The target is a DUF1934 domain-containing protein. Its binding site consists mostly of β-strands, where hydrophobic side chains lie among polar and charged ones, with further residues supplied by loops.

Target sequence: MGSHSIVVHIQIIDHLDREPTQSYECSALYHDQPLSLSYLEKDQTTKVNLILNETEWILHRDAQWQTHIIFQLNGSGTFRVISDQGEMRGQVKILKHHIDAHQLSITYKLIMEDSVITYQTLTYTMKGAQA

The starting binder is a nanobody of 121 residues: QVQLQESGGGLVQPGGSLRLSCAASGRTFSNALDSWFRQAPGKEREFVAVAFFRVGRKFYADSVQGRFTVSRDDAKNTVYLQMNSLKPEDTAVYYCAIERFPALESDYDYWGQGTQVTVSS

In silico complex, binder last:
């Protein structure tokens, strides 16, 4: 009985290209040992799995390209973007993160060959969770 | 709002060459994948080439590797597909597309309307 569905509000702030803040709510499968969330993005086809432990957060996004991000909370992380077409890899830099009973947040950059290619704040707000 | 327009298609003999162009308007973001796809009658759309010009990474389908080259003219905001040593099997409608670098959110895909390439003897 380690998993159940919750409502999560997801917000993505893009700092790099001045894009509008994205936000939506979804039903997510929540598990508490280890802490994890599994959900579909608003397109209802892209799957996301997020697993959190004391030293790292691991995110897998399953779309046309599979994205794997390891956020090493005390250091640099790594990412891979993979498909039948090819593979790209790089580094993660974490600027800040936050976790409590109601919210998960991380501000980070993805870097390839010294270029910042992603700079976002990702925030999950748990709504409708049952204790 | 981004609008894509392909051009440069036509009829060519086997062994010939064509250069397709994808002109983009309204593009305001820099970190994107520029792709080419093709679709022959009665077949599913298939991948041809993709480039991440920001860092110079390019990938090609096995069927076109070594014959097709993707490039970009930043001044004209135009992506090109150079197609050499064309075969009848390359006959298709060719589409260009732009997608943001795949990170944590689905980006809008932008697609052109297509240009016909016919390779026949």
């Amino acid at each position: 009985m380690g998993s159940h569905s919750i409502v999560v509000h997801i917000q993505i702030i893009d700092h790099l290209d001045r894009e509008p803040t994205q936000s939506y709510e979804c039903s997510a499968l929540y598990h508490d040992q280890p802490l994890s969330l599994s959900y579909l993005e608003k397109d209802q086809t892209t799957k996301v799995n997020l697993i959190l432990n004391e030293t790292e957060w691991i995110l897998h996004r399953d779309a046309q390209w599979q994205t794997h991000i390891i956020f090493q909370l005390n250091g640099s992380g790594t990412f891979r973007v993979i498909s039948d077409q090819g593979e790209m890899r790089g580094q993660v830099k974490i600027l800040k993160h936050h976790i409590d009973a109601h919210q998960l947040s991380i501000t980070y950059k993805l870097i390839m060959e010294d270029s910042v290619i992603t700079y976002q704040t990702l925030t999950y707000t748990m709504k409708g969770a049952q204790a | 709002q981004v609008q894509l327009q392909e051009s440069g298609g036509g009829l060519v003999q086997p062994g010939g060459s064509l250069r397709l162009s994808c002109a983009a308007s309204g593009r305001t973001f820099s970190n994107a994948l520029d792709s080419w796809f093709r679709q022959a009658p009665g077949k599913e759309r298939e991948f041809v080439a993709v480039a991440f010009f920001r860092v110079g990474r390019k990938f090609y389908a096995d069927s076109v590797q070594g014959r097709f080259t993707v490039s970009r003219d930043d001044a004209k905001n135009t992506v090109y597909l150079q197609m050499n040593s064309l075969k009848p099997e390359d006959t298709a409608v060719y589409y260009c597309a732009i997608e943001r670098f795949p990170a944590l959110e689905s980006d809008y895909d932008y697609w052109g309307q297509g240009t016909q390439v016919t390779v026949s003897s």

All structures and changes in binding described here come from computation, not measurement. Residues are numbered sequentially along each chain, without an antibody numbering scheme. Mutated residues always belong to the binder, and the partners they touch belong to the target. Each variant is compared with its parent, the best design so far.

Is a variant with arginine 100 to histidine and proline 102 to serine expected to bind worse? In CDR3, Arg100 forms a salt bridge with target Glu19, while Pro102 rests against Trp65 and Val81 and makes a backbone hydrogen bond to Thr67.

Yes, predicted binding is worse, and the parent stays. His100 has no lasting partner, and Ser102 only brushes Arg61 and Gln120. Binder Phe101, between them, loses Phe79 and Met88. The lost charge pair, a looser loop, or both could be responsible.

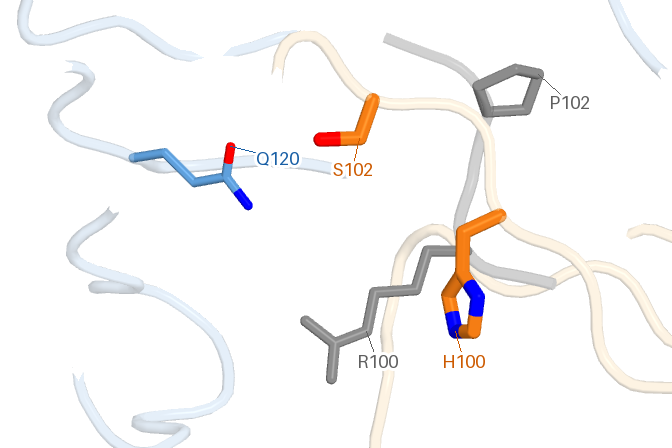
Proline 102 to serine and arginine 100 to histidine near target Gln120, with the old binder laid onto the new pose, old side chains in gray, new ones in orange and the target in blue. The close-ups each come from a single predicted structure, whose polar contacts are dashed; the text goes by what most predictions agree on, which may be fewer bonds.

Alanine 32 to proline with phenylalanine 52 to tyrosine would impair recognition of the target: true? Ala32 in CDR1 makes no stable contact, whereas Phe52 in CDR2 lies against target Met88, Met112 and Ile117.

True, modelled recognition is impaired, and both mutations are dropped. Pro32 also lacks a partner. Tyr52 keeps Met112 and Ile117 but loses Met88, although binder Arg100 gains a salt bridge to Asp17. The hydroxyl may suit this hydrophobic patch poorly, or proline may strain CDR1.

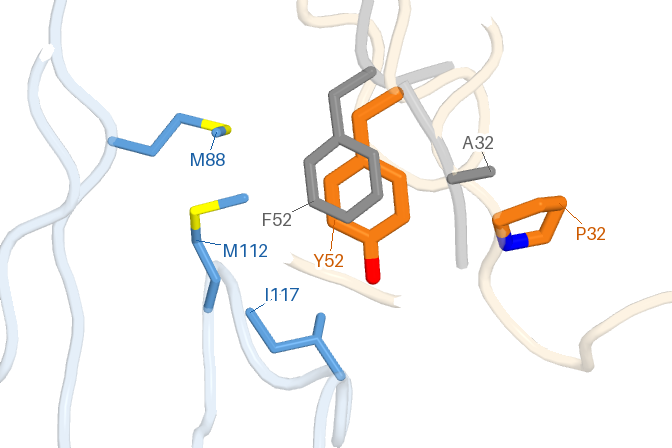
Phenylalanine 52 to tyrosine and alanine 32 to proline, with target Met88, Met112 and Ile117.

Is leucine 104 to isoleucine with tyrosine 108 to glutamate enhancing, neutral or detrimental for predicted affinity? In CDR3, Leu104 touches the target's Leu59, Ile69, Tyr108 and Leu122; the binder's own Tyr108 has no regular partner.

Enhancing, and this variant becomes the parent. Ile104 retains Leu59, Ile69 and Leu122 and adds a backbone hydrogen bond to Gln120. Binder Glu105 gains Tyr24 and switches its backbone bond from Arg61 to Glu41. The loop may be seated better, though Glu108, which makes no steady contact, could contribute indirectly.

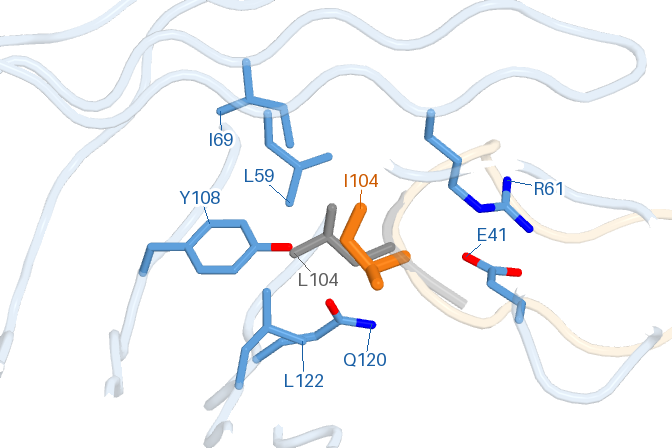
Leucine 104 to isoleucine among target Leu59, Ile69, Tyr108, Gln120 and Leu122.

Do arginine 27 to histidine and asparagine 31 to leucine leave binding intact? In CDR1, Arg27 pairs with target Glu19, while Asn31 touches Leu16 and hydrogen-bonds to the backbone of Ile117.

No, they impair predicted binding and are discarded. His27 loses the salt bridge, and Leu31 touches Leu16 and Ile117 with a side chain that cannot hydrogen-bond. The added nonpolar contact probably fails to repay the lost polar links.

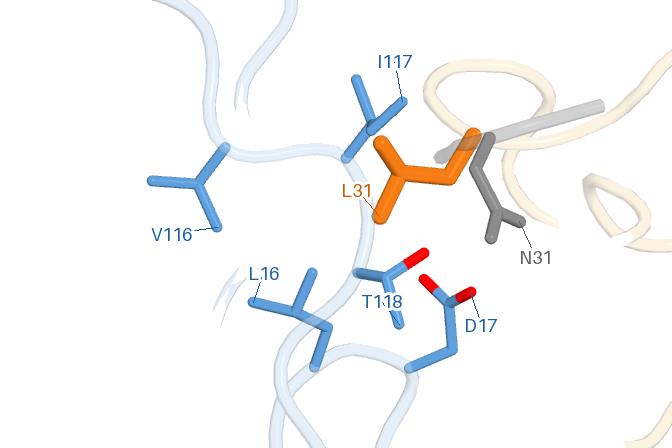
Asparagine 31 to leucine beside target Leu16 and Ile117.

Will a variant with arginine 27 to glycine and leucine 33 to isoleucine bind worse in the model? Arg27 holds the Glu19 salt bridge, and Leu33, also in CDR1, leans on target Trp65.

Yes, far worse, so the parent remains. Gly27 makes no stable contact, and Ile33 leaves Trp65 and merely grazes Met88. Removing a charge and moving a branch nearer the backbone plausibly loosens CDR1 at two points, though the effects cannot be separated.

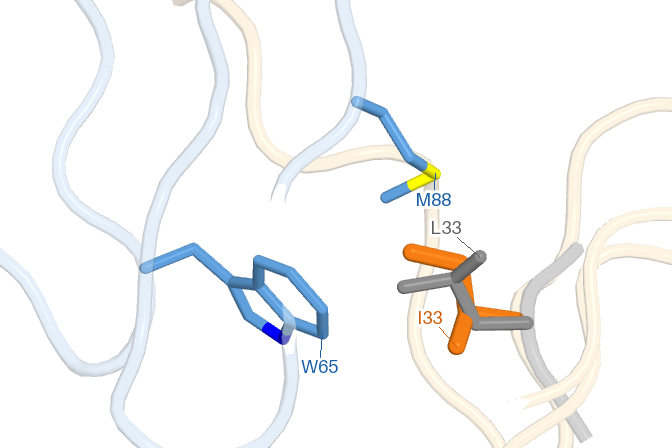
Leucine 33 to isoleucine, with target Trp65 and Met88.

Is it true that arginine 54 to lysine with glutamate 105 to glycine would impair recognition? Arg54 in CDR2 hydrogen-bonds to the backbone of target Val116. Glu105 in CDR3 touches Ile12 and bonds to Tyr24 and, through its backbone, to Glu41, whose negative charge lies near its own.

Not true; predicted recognition improves, and both mutations are kept. Lys54 rests on Ser115, the Gly105 backbone bonds to Gln22 and Glu41, and binder Ile104 reaches Ile12. Relief of charge repulsion may outweigh several lost hydrogen bonds, although the lysine's share is unknown.

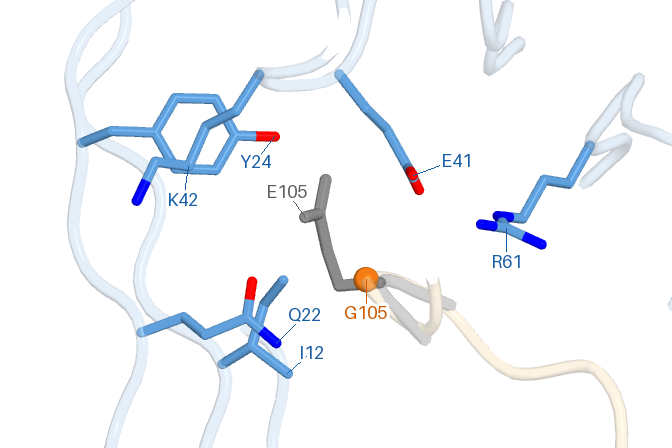
Glutamate 105 to glycine near target Ile12, Gln22, Tyr24 and Glu41.

How would you classify arginine 27 to lysine with phenylalanine 101 to tyrosine: enhancing, neutral or detrimental? Arg27 engages target Glu19 and the Asp17 backbone. Phe101 in CDR3 nestles among Phe79, Val81, Met88, Met112 and Ile117.

Strongly detrimental to computed affinity, so neither is retained. Lys27 preserves the salt bridge without the Asp17 bond. Tyr101 keeps only Val81 and Met88, and binder Pro102 loses Trp65. A likely cause is the cost of placing a hydroxyl in a hydrophobic cluster.

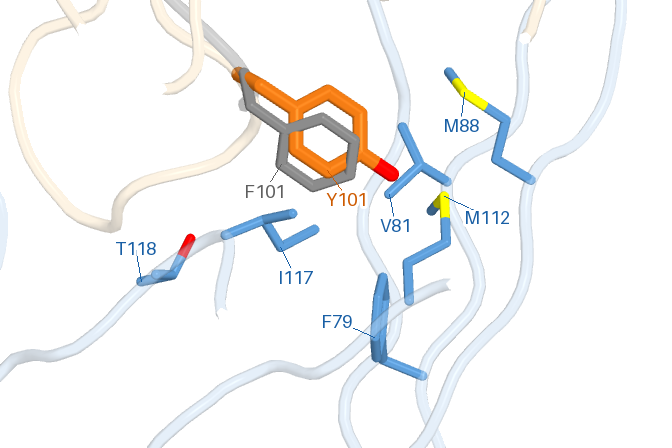
Phenylalanine 101 to tyrosine among target Phe79, Val81, Met88, Met112 and Ile117.

Does binding stay intact after alanine 103 to proline and isoleucine 104 to leucine? The backbones of these CDR3 residues bond to target Arg61 and Gln120 respectively, and Ile104 contacts Ile12, Val48, Leu59, Arg61 and Leu122.

No, modelled binding weakens, and the parent stands. Pro103 meets Thr67, Ile69 and Leu110 but loses the Arg61 bond, while Leu104 only skims Gln22, Arg61 and Gln120. Proline's restricted backbone may pull its neighbour off the hydrophobic surface.

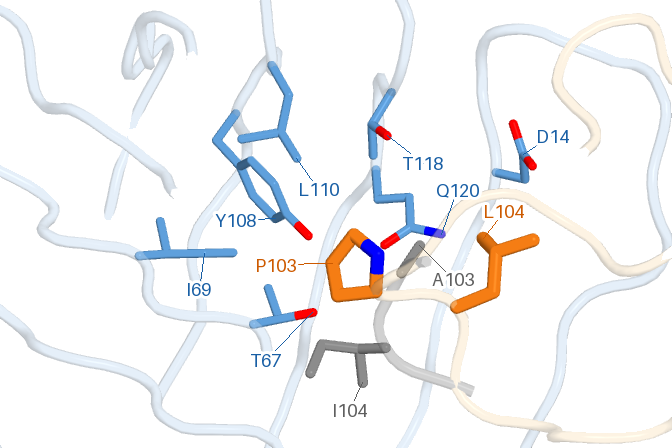
Isoleucine 104 to leucine and alanine 103 to proline, with target Thr67, Ile69, Leu110 and Gln120.

Is a variant with arginine 57 to asparagine and phenylalanine 101 to tyrosine predicted to bind worse? Arg57 in CDR2 has only slight contact with target Met112 and Glu113, while Phe101 occupies its hydrophobic cluster.

Yes, far worse, and it is set aside. Asn57 touches Met88, Tyr101 loses Phe79, and binder Pro102 and Ile104 lose Trp65 and Ile12 respectively. Two large declines with different companion mutations point toward the tyrosine, without isolating it.

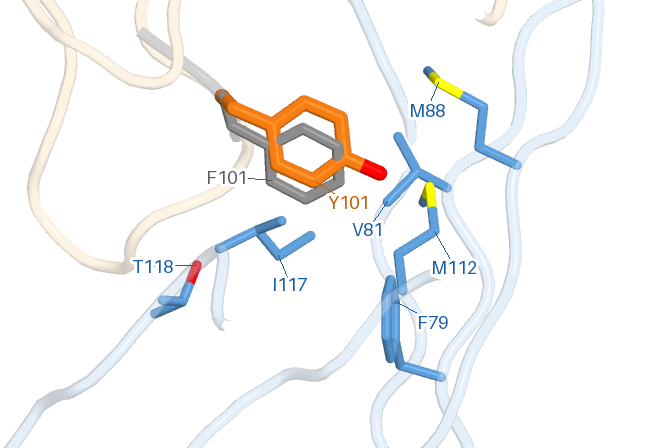
Phenylalanine 101 to tyrosine, with target Phe79, Val81, Met88 and Ile117.

Asparagine 31 to phenylalanine with alanine 103 to tryptophan would impair recognition: true? Asn31 touches target Ile117 and bonds to its backbone, and Ala103 makes a backbone bond to Arg61.

True, predicted recognition suffers greatly, and the parent is kept. Phe31 contacts Leu16, Asp17 and Ile117 without the hydrogen bond. Trp103 bonds through its backbone to Thr67 and covers Val81, Met88, Leu110 and Ile117, while binder Phe101 loses Phe79 and Ile117. The large indole seems to compete for surface its neighbours already use.

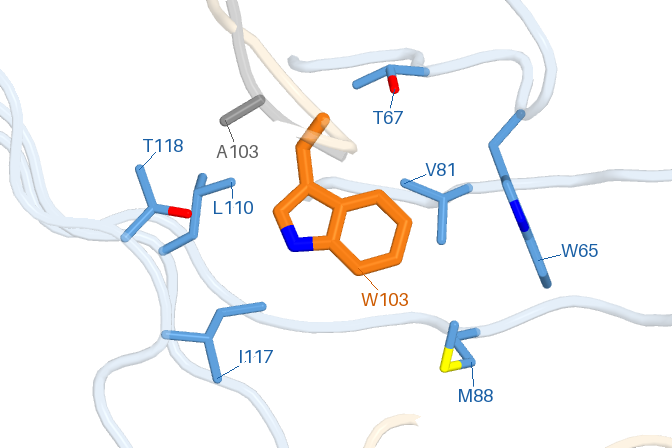
Alanine 103 to tryptophan beside target Thr67, Val81, Met88, Leu110 and Ile117.

Is the effect of phenylalanine 52 to leucine with alanine 103 to valine enhancing, neutral or detrimental? Phe52 lies on target Met88, Met112 and Ile117, and Ala103 contributes its Arg61 backbone bond.

Enhancing for predicted affinity, making this the new parent. Leu52 keeps both methionines, and Val103 keeps the Arg61 bond while reaching Thr118. Binder Leu33 gains Met88, and Pro102 regains its bond to Thr67. These medium-sized hydrophobic side chains probably fit without displacing their neighbours; either or both could supply the gain.

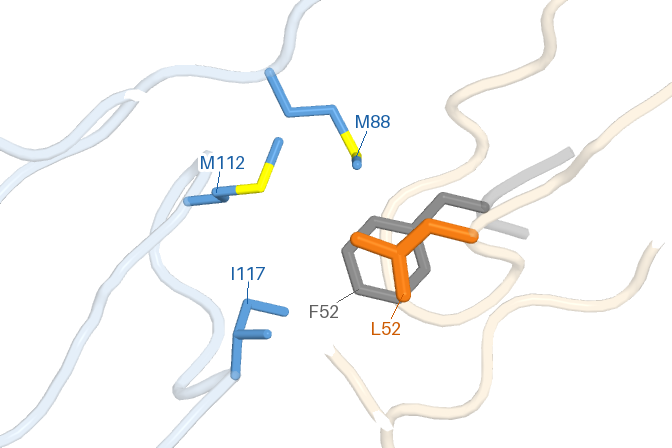
Phenylalanine 52 to leucine against target Met88, Met112 and Ile117.

Do arginine 100 to tyrosine and proline 102 to glutamine preserve binding? Arg100 now forms salt bridges with target Asp14 and Glu19, and Pro102 engages Trp65, Val81 and Thr67.

No, computed binding falls sharply, and neither goes forward. Tyr100 finds no steady partner, and Gln102 makes only glancing contact with Gln22, Arg61 and Gln120. As with histidine and serine at these positions, the loss of charge pairing and compact packing is the likely cost.

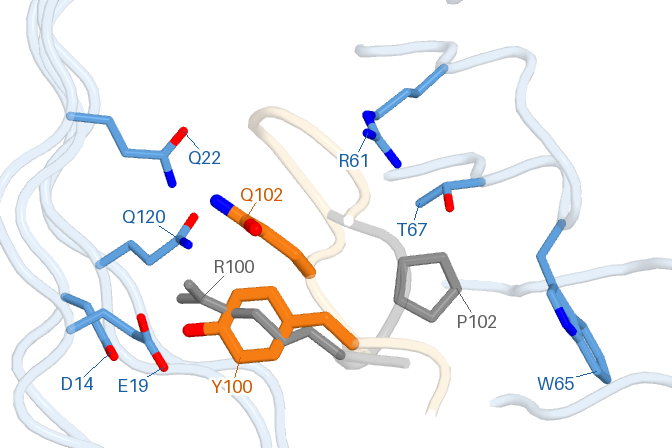
Proline 102 to glutamine and arginine 100 to tyrosine, with target Asp14, Glu19, Trp65 and Thr67.

Should a variant with arginine 27 to tyrosine and phenylalanine 101 to glycine bind worse? Arg27 pairs with target Glu19, and Phe101 contacts Phe79, Val81, Met88, Leu110 and Ile117.

Yes, it is predicted to bind far worse and is dropped. Tyr27 scarcely reaches Glu19, and Gly101 offers only a backbone bond to Arg61. The binder shifts on the target, losing its Pro102 contact with Trp65, which suggests that the phenyl ring helps anchor the interface.

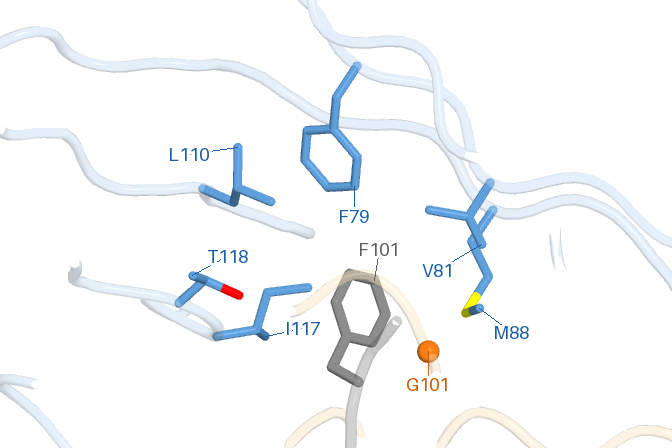
Phenylalanine 101 to glycine, with target Phe79, Val81, Met88, Leu110 and Ile117.

Is it true that arginine 27 to lysine with valine 55 to histidine would impair recognition? Arg27 makes its Glu19 salt bridge, and Val55 in CDR2 touches target Met112.

True, modelled recognition declines, leaving the parent in place. Lys27 keeps the bridge, and His55 contacts Met112, Ser115 and Ile117. However, binder Lys54 loses Val116 and Ile117, and Arg100 loses Asp14. Histidine may crowd its neighbour, and lysine may be an imperfect substitute for arginine.

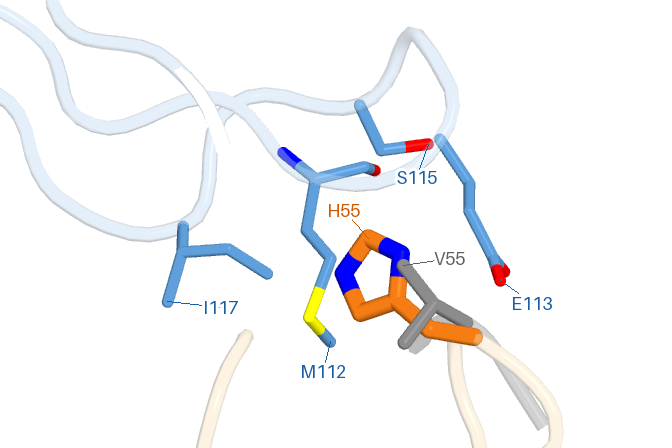
Valine 55 to histidine near target Met112, Ser115 and Ile117.

Would proline 102 to threonine with isoleucine 104 to methionine be enhancing, neutral or detrimental? Pro102 sits on target Trp65 and Val81 and bonds to Thr67. Ile104 touches Ile12, Val48, Leu59 and Leu122 and bonds to Gln120.

Severely detrimental to predicted affinity, so both are discarded. Thr102 only brushes Asp14, Arg61, Thr118 and Gln120. Met104 keeps the hydrophobic partners and adds Tyr39, but loses the Gln120 bond. Every replacement of Pro102 forfeits its packing, suggesting that its ring both fits the surface and shapes the loop.

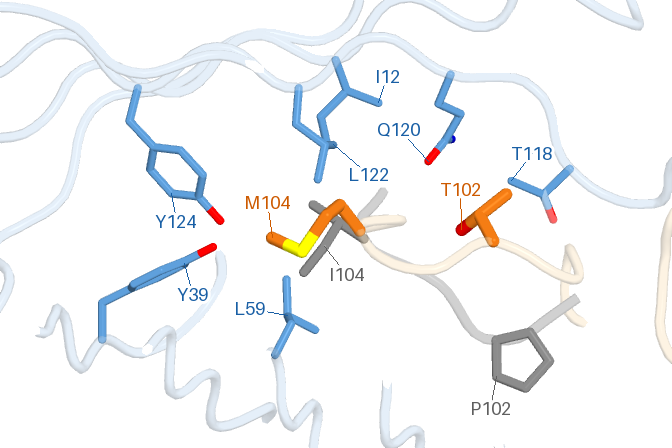
Isoleucine 104 to methionine and proline 102 to threonine, with target Ile12, Tyr39, Leu59, Gln120 and Leu122.

Do glutamate 99 to glutamine and isoleucine 104 to leucine leave binding intact? Glu99 in CDR3 just grazes target Trp65, while Ile104 rests among Ile12, Val48, Leu59 and Leu122.

Yes, predicted binding is essentially untouched, and the parent is retained. Gln99 lightly touches Gln64 and Trp65. Leu104 loses Val48 but keeps the other partners and the Gln120 bond, while binder Val103 and Ser106 lose their bonds to Arg61. Leucine appears acceptable here, so the earlier swaps between leucine and isoleucine may owe their outcomes to companion mutations or the surrounding loop.

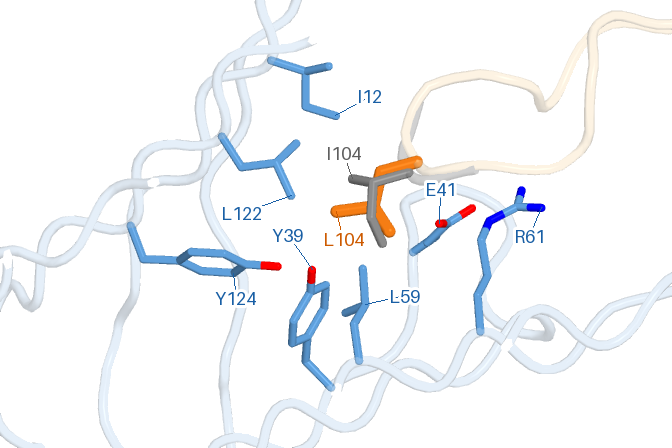
Isoleucine 104 to leucine among target Ile12, Leu59, Arg61 and Leu122.

The best design combines phenylalanine 52 to leucine, arginine 54 to lysine, alanine 103 to valine, leucine 104 to isoleucine, glutamate 105 to glycine and tyrosine 108 to glutamate. It is predicted to bind far better than the start, and its interface is modelled with confidence.

Final sequence: QVQLQESGGGLVQPGGSLRLSCAASGRTFSNALDSWFRQAPGKEREFVAVALFKVGRKFYADSVQGRFTVSRDDAKNTVYLQMNSLKPEDTAVYYCAIERFPVIGSDEDYWGQGTQVTVSS

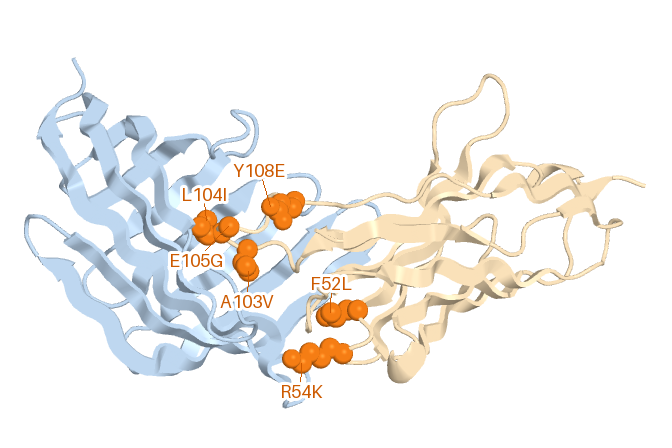
The final complex, with the target in pale blue, the binder in pale orange and side chains that differ from the start as orange spheres.

Against this target, the predictions favor a closely fitted hydrophobic CDR3. Binder Phe101 fills the cluster around target Phe79, Val81 and Met88, and Pro102 lies against Trp65. A modest side chain such as valine suits binder position 103, isoleucine or leucine at 104 covers target Ile12, Leu59 and Leu122, and glycine at 105 avoids a like charge beside target Glu41. The loop's backbone adds hydrogen bonds to target Gln22, Arg61, Thr67 and Gln120.

Around this core, the predictions favor aliphatic binder residues at 33, 52 and 55 for target Trp65, Met88 and Met112, asparagine at 31 for the Ile117 backbone, and arginines at 27 and 100 facing the acidic patch around Glu19. Because mutations come in pairs, these individual preferences remain inferences. The predictions argue against adding a hydroxyl to binder Phe101 or removing its ring, replacing Pro102, putting proline or tryptophan at 103, and giving up the salt bridges.